The target is a DUF4123 domain-containing protein from Rhodanobacteraceae, and the sequence shown may be just one domain of it. The site is a largely helical surface with neighbouring loops and strands, and the binder is an antibody Fv.

Target sequence: MRIVFKHEQQHIYAVLDGCMLAELPQRLQSSGCPCSCLFSGTLDPMLESAAPWLVELPAQAPFTRAILREVWNEHAGILLQTAAEIDLYTVRHHLRRFLRVSGPGGAPMLFRFYDPRAFRITVPRLRQADYKAFIGPLQGVFTEADDTVGALYFTADGAIEGQRLSFQLATTG

Starting antibody: VH: EVKLEESGGGLVQPGGSMKLSCAASGFKMEYYDMDWVRQSPEKGLEWVAEIDKVFGKIAIHYAESVKGRFTVSRDDSKSSVYLQMNSLRAEDTGIYYCSGAERGYWGQGTLVTVSA VL: QVVLTQSPGIMSASPGEKVTITCSASSSVDEMYWFQQKPGTSPKLWIYSTSNLMSGVPARFRGSGSGTSYSLTISRMEAEDAATYYCQQEKGGIITFGGGTKLEIK

Predicted structure:
Amino acid sequence: MRIVFKHEQQHIYAVLDGCMLAELPQRLQSSGCPCSCLFSGTLDPMLESAAPWLVELPAQAPFTRAILREVWNEHAGILLQTAAEIDLYTVRHHLRRFLRVSGPGGAPMLFRFYDPRAFRITVPRLRQADYKAFIGPLQGVFTEADDTVGALYFTADGAIEGQRLSFQLATTG
Amino acid sequence: EVKLEESGGGLVQPGGSMKLSCAASGFKMEYYDMDWVRQSPEKGLEWVAEIDKVFGKIAIHYAESVKGRFTVSRDDSKSSVYLQMNSLRAEDTGIYYCSGAERGYWGQGTLVTVSA
Amino acid sequence: QVVLTQSPGIMSASPGEKVTITCSASSSVDEMYWFQQKPGTSPKLWIYSTSNLMSGVPARFRGSGSGTSYSLTISRMEAEDAATYYCQQEKGGIITFGGGTKLEIK
Repeated sequence: MRIVFKHEQQHIYAVLDGCMLAELPQRLQSSGCPCSCLFSGTLDPMLESAAPWLVELPAQAPFTRAILREVWNEHAGILLQTAAEIDLYTVRHHLRRFLRVSGPGGAPMLFRFYDPRAFRITVPRLRQADYKAFIGPLQGVFTEADDTVGALYFTADGAIEGQRLSFQLATTG
Repeated sequence: EVKLEESGGGLVQPGGSMKLSCAASGFKMEYYDMDWVRQSPEKGLEWVAEIDKVFGKIAIHYAESVKGRFTVSRDDSKSSVYLQMNSLRAEDTGIYYCSGAERGYWGQGTLVTVSA
Repeated sequence: QVVLTQSPGIMSASPGEKVTITCSASSSVDEMYWFQQKPGTSPKLWIYSTSNLMSGVPARFRGSGSGTSYSLTISRMEAEDAATYYCQQEKGGIITFGGGTKLEIK
């Protein structure tokens, strides 16, 4: 598995699904990586453990390599790529705006965009303006592909569907 | 690099009207909620209005003290936010800030004085 | 609407002292935000989501709390920390601020 970071002036974030990763909040806290839960408020420990967590993955952090190897092809999260000036606050603020959406008949629903299976079904089917708004301040989003070998990369520029990539885990910088 | 610049403040009589503008640069305003927040010595910081757009859906909220008198709007093609203020009262006096990304970005403010 | 009460309204601290500023909500809120403002400048978001420091905020700052009781702590006061601090919450799309705490250096 290789995901190549092209430029030292980029940030990689992950949204990790606590339902898929044992003891995620404690592991994030011990990692020293900046992180924040996407759900609001004081959560009971079970809900907090099952919640989606946003984490910055510095290229040199031991946690970065370990978590990427554990997560990929396990339906456990997505990766986000940003320019260097986009910080955890901006990414968190952006993503939280999309957690609640209107479902059929106007009923509120949780949009589980951090589940790569849900992402691949829903995001390419958005209207162009909504797709661009969802990518927003991000350079792109990486998801696992449905064939367990490749990755998909989604950007605001170009086609709505993700670009299929050979992927590798590598760090620069 | 992120810049918010308010304009349109000044002196106005009670019952009068005024329109504030906020020009954004260094970021794509269309991806963020935008707010107006005012400040006075007596009340401190007081949120006035918020406008957001998510999946084509506009959401607007007003503080109770201004509801029915103030109208917030945005023009993302011009990277601008506006606050139309009608039926102004002395208690509306203060520095009006434009802010965005849930008050993560702030302008320098424009002074509004409502006085006879 | 939720009323936020900050305490104290004004305080002084010597360099190196621990500082605690409190924010009490009239009803339970999900999380608290803190802003720093120096004279002649706009407020700056300082702490978000109760405990997360904005980029560039010194590690001596800490935010904590839940429900109706929240605090901002400076482990060791420095002269540059002298400012007015405001807490802020959002509930039901309605945003309210605390009255502020003016922190002065002795």

Every structure and every effect on binding described here is a computational prediction, not a measurement. Antibody residues are marked heavy or light and numbered sequentially along each chain; unmarked residues belong to the target.

At the outset, the heavy chain loops meet the helix carrying Y89, H93 and R97, while the light chain touches Y89, R92 and the loop around G41. Each variant adds one mutation to the baseline, meaning the best design so far.

Light Y48I, in the framework, is expected to hurt binding badly. The tyrosine rests against Y89, and with isoleucine the antibody cannot be placed reliably on the target. A short, branched side chain may be a poor substitute for a broad ring.

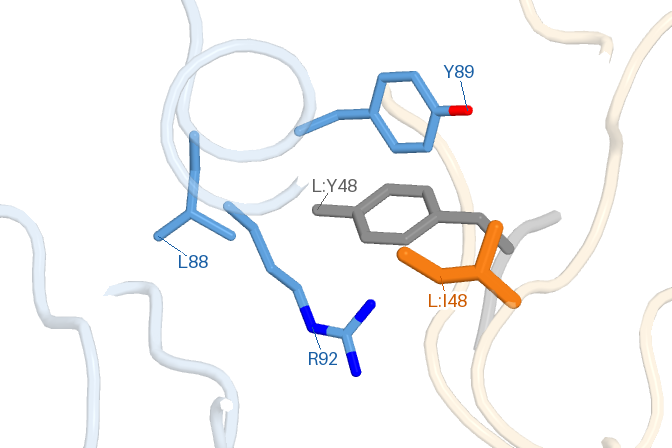
Light Y48I beside L88, Y89 and R92, with the old side chain gray, the new one orange and target residues blue. Only one of the repeated predictions is pictured each time, with dashes for its possible hydrogen bonds; some don't hold up in repeat predictions, and the text doesn't count them.

Light Y48H is also expected to hurt, though less severely. Histidine keeps the contact with Y89, so merely touching that residue seems insufficient, and the larger tyrosine ring probably covers it better. The starting design remains the baseline.

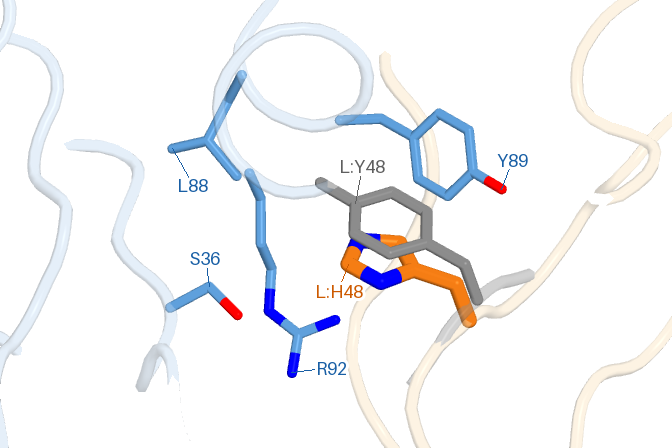
Light Y48H with target residues S36, L88, Y89 and R92.

Heavy Y31F, in CDR-H1, is expected to help, and it joins the baseline. Either ring lies against A133, G136 and P137, a fairly nonpolar patch that may prefer the hydroxyl gone. The contacts alone do not explain the gain: the backbone hydrogen bond to R97 disappears, as does the packing of heavy V54 with R97 and F98 and of heavy F55 with V101.

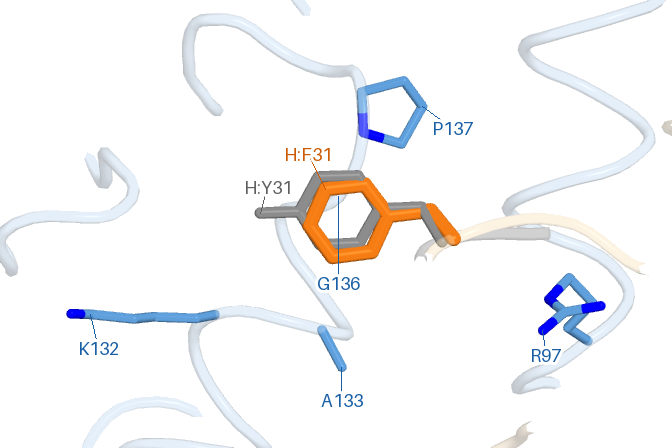
Heavy Y31F among R97, A133, G136 and P137.

In CDR-H3, heavy G104V is expected to hurt greatly and is dropped. Glycine only grazes Y89, and the valine variant yields no trustworthy model of the complex. There may be no room for a side chain, or the loop may need a backbone shape that glycine adopts more easily.

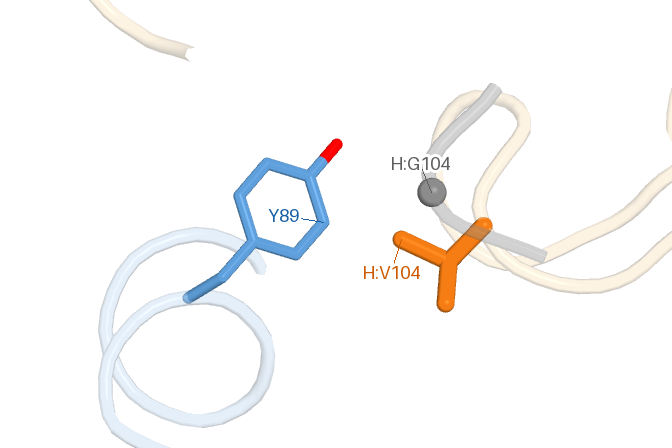
Heavy G104V next to Y89.

Heavy V54Y, in CDR-H2, should make little difference, so valine stays. Where valine just brushes R97, tyrosine lies against R97 and F98 and hydrogen-bonds to the R97 backbone. Extra contacts need not bring stronger predicted binding.

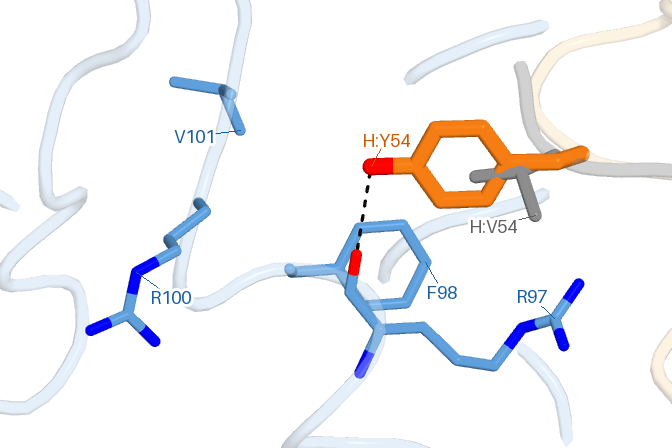
Heavy V54Y with R97, F98, R100 and V101.

The CDR-H3 mutation heavy A101N is expected to help and is carried forward. Asparagine keeps the backbone hydrogen bond to Y89 and trades alanine's packing against H93 for a hydrogen bond to T90, which loses its bond from heavy Y105. An amide plausibly suits the threonine hydroxyl, but shifts elsewhere may contribute. Heavy E102 gains a hydrogen bond to H93, and heavy F31 regains its backbone bond to R97 while leaving P137.

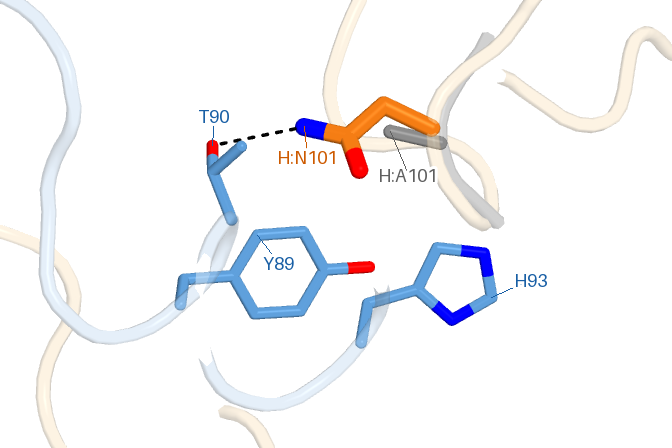
Heavy A101N alongside Y89, T90 and H93.

Heavy F31M is expected to hurt, so phenylalanine is retained. Methionine preserves the backbone bond to R97 and the contact with G136 but lets go of A133. A flat, rigid ring probably covers this patch better than a flexible chain does.

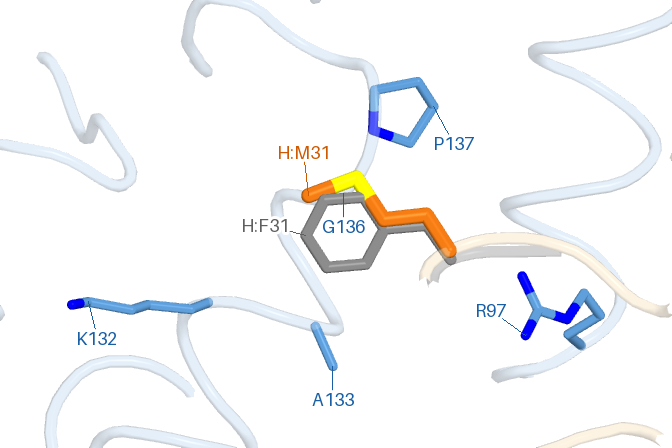
Heavy F31M near R97, A133, G136 and P137.

Back in CDR-H3, heavy E102G is expected to help, making this variant the baseline. Glutamate leans on H93 and hydrogen-bonds to it, whereas glycine bonds to H93 through its backbone and keeps the backbone bond to Y89. Removing the side chain may let the loop settle against the helix, or spare the cost of partly burying a charge.

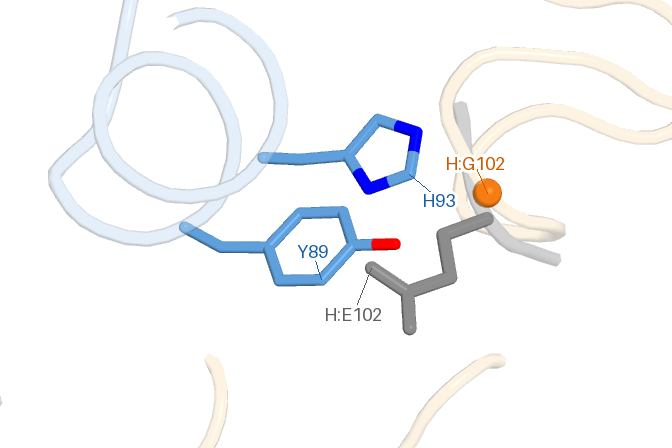
Heavy E102G beside Y89 and H93.

No real change is expected from heavy F55G, in CDR-H2, and it is not kept. Phenylalanine nestles among F98, V101, F111, L126, D130 and F134, while glycine only skims A129, D130 and A133. The contacts do not explain why losing so much hydrophobic packing costs so little.

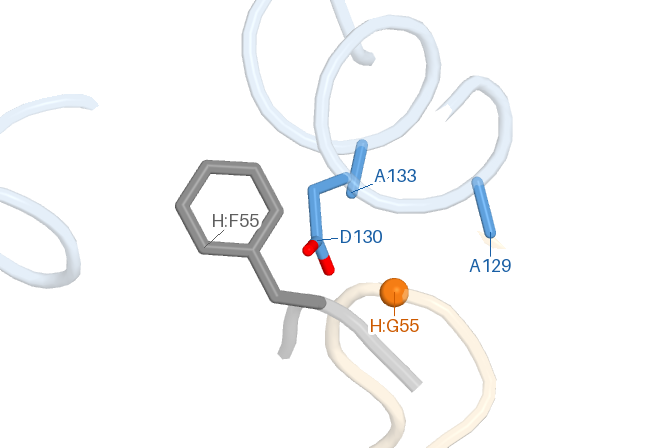
Heavy F55G near A129, D130 and A133, with the old binder laid onto the new pose.

Heavy D33N, in CDR-H1, is expected neither to help nor to hurt, and the baseline stands. Asparagine loses aspartate's packing against H93 but keeps the hydrogen bond, suggesting that the negative charge is dispensable.

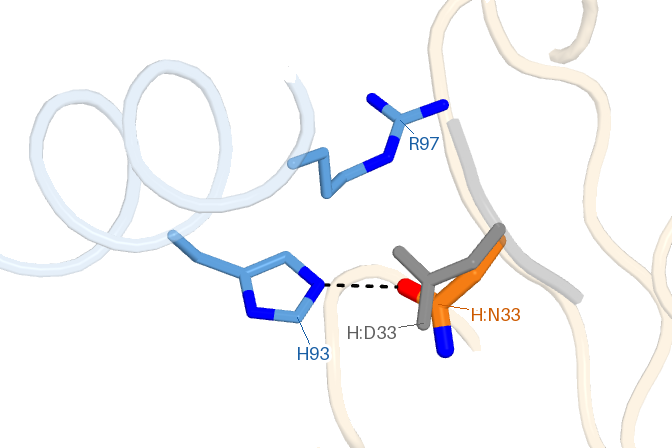
Heavy D33N with H93 and R97.

With heavy G56Q, in CDR-H2, predicted binding stays about level, and glycine remains. Both residues bond to D130 through the backbone. Glutamine adds a contact with A129, perhaps too modest to repay the cost of ordering a long side chain.

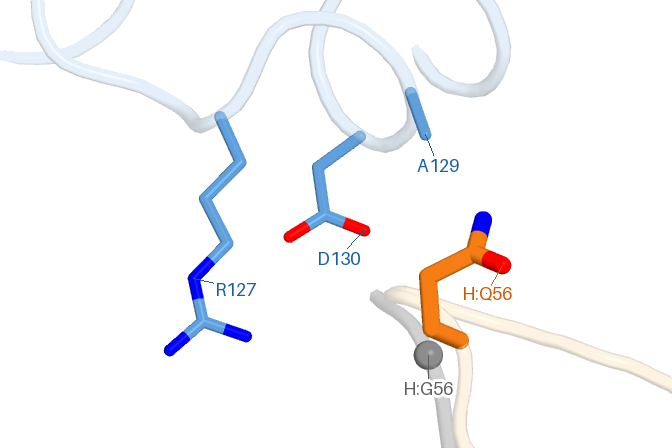
Heavy G56Q next to R127, A129 and D130.

Heavy F55A is expected to be roughly neutral and is set aside. Alanine gives up the ring's hydrophobic cluster and sits against A129 and D130. New contacts elsewhere may compensate: heavy F31 meets P137, light S66 meets T42, and light N52 hydrogen-bonds to S36.

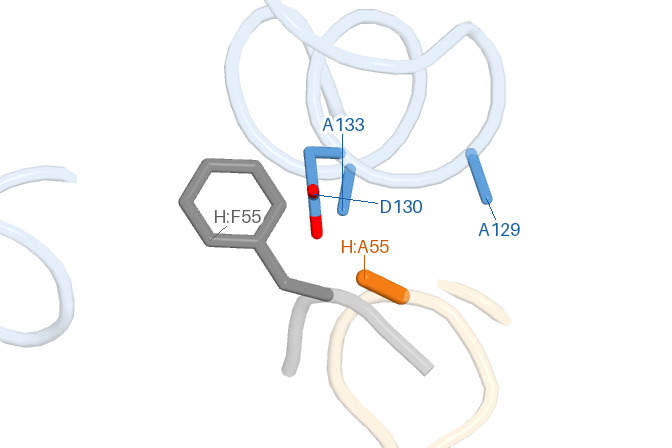
Heavy F55A with A129, D130 and A133, the old binder superimposed on the new pose.

Little effect is expected from heavy D33S, so aspartate stays. Like asparagine, serine gives up the packing against H93 yet still hydrogen-bonds to it. A small polar group appears to be enough.

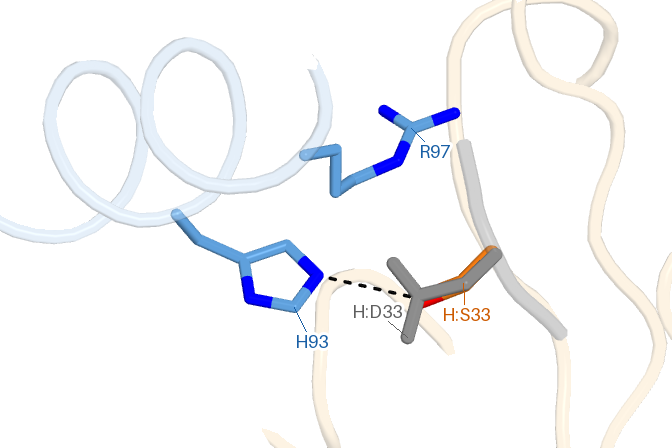
Heavy D33S beside H93 and R97.

Light D30N, in CDR-L1, is expected to leave binding much as it is and is not adopted. Both residues lie against S40 and G41 and share a backbone-to-backbone hydrogen bond with G41. None of this requires a charge, which may explain the tolerance.

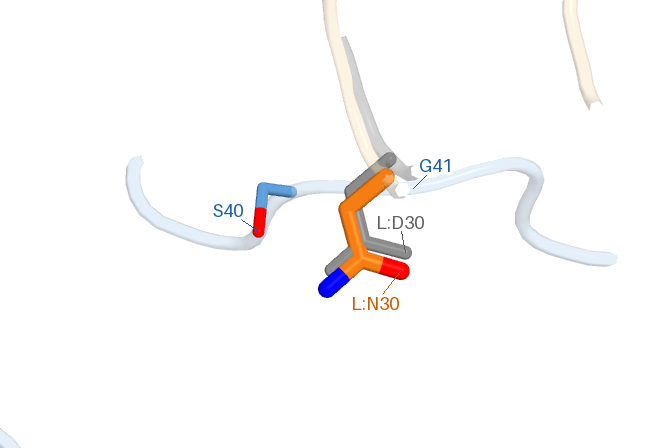
Light D30N alongside S40 and G41.

The best design overall combines heavy Y31F, heavy A101N and heavy E102G. It is predicted to bind far better than the starting antibody, and its interface is modelled with confidence.

Final antibody: VH: EVKLEESGGGLVQPGGSMKLSCAASGFKMEFYDMDWVRQSPEKGLEWVAEIDKVFGKIAIHYAESVKGRFTVSRDDSKSSVYLQMNSLRAEDTGIYYCSGNGRGYWGQGTLVTVSA VL: QVVLTQSPGIMSASPGEKVTITCSASSSVDEMYWFQQKPGTSPKLWIYSTSNLMSGVPARFRGSGSGTSYSLTISRMEAEDAATYYCQQEKGGIITFGGGTKLEIK

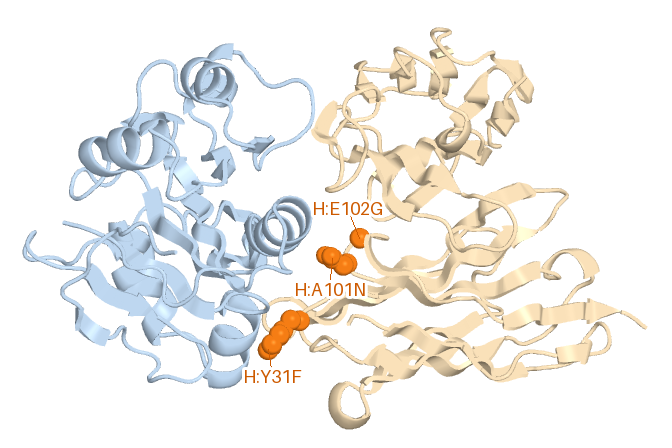
The whole final complex, with the target pale blue, the antibody pale orange and the side chains that differ from the start as orange spheres.

The predictions favor a binder that fits closely along the helix from Y89 to R97. Around Y89, they prefer tyrosine at light 48, accompanied by the nonpolar light L45 and light M54. In CDR-H3, they favor asparagine at heavy 101 to bond with T90, and glycine at heavy 102 and heavy 104. At heavy 31, phenylalanine suits the patch at A133 and G136 better than tyrosine or methionine. Salt bridges from heavy D52 to R97 and from light E31 to R92 also feature in the modelled interface, although no variant tests them.

Other positions look more forgiving. Heavy 33 accepts small polar partners for H93, light 30 does without its charge, heavy 55 tolerates losing its ring, and larger residues at heavy 54 or heavy 56 bring no clear gain. What the predictions most discourage is replacing the tyrosine at light 48, especially with isoleucine, and putting valine in place of the glycine at heavy 104.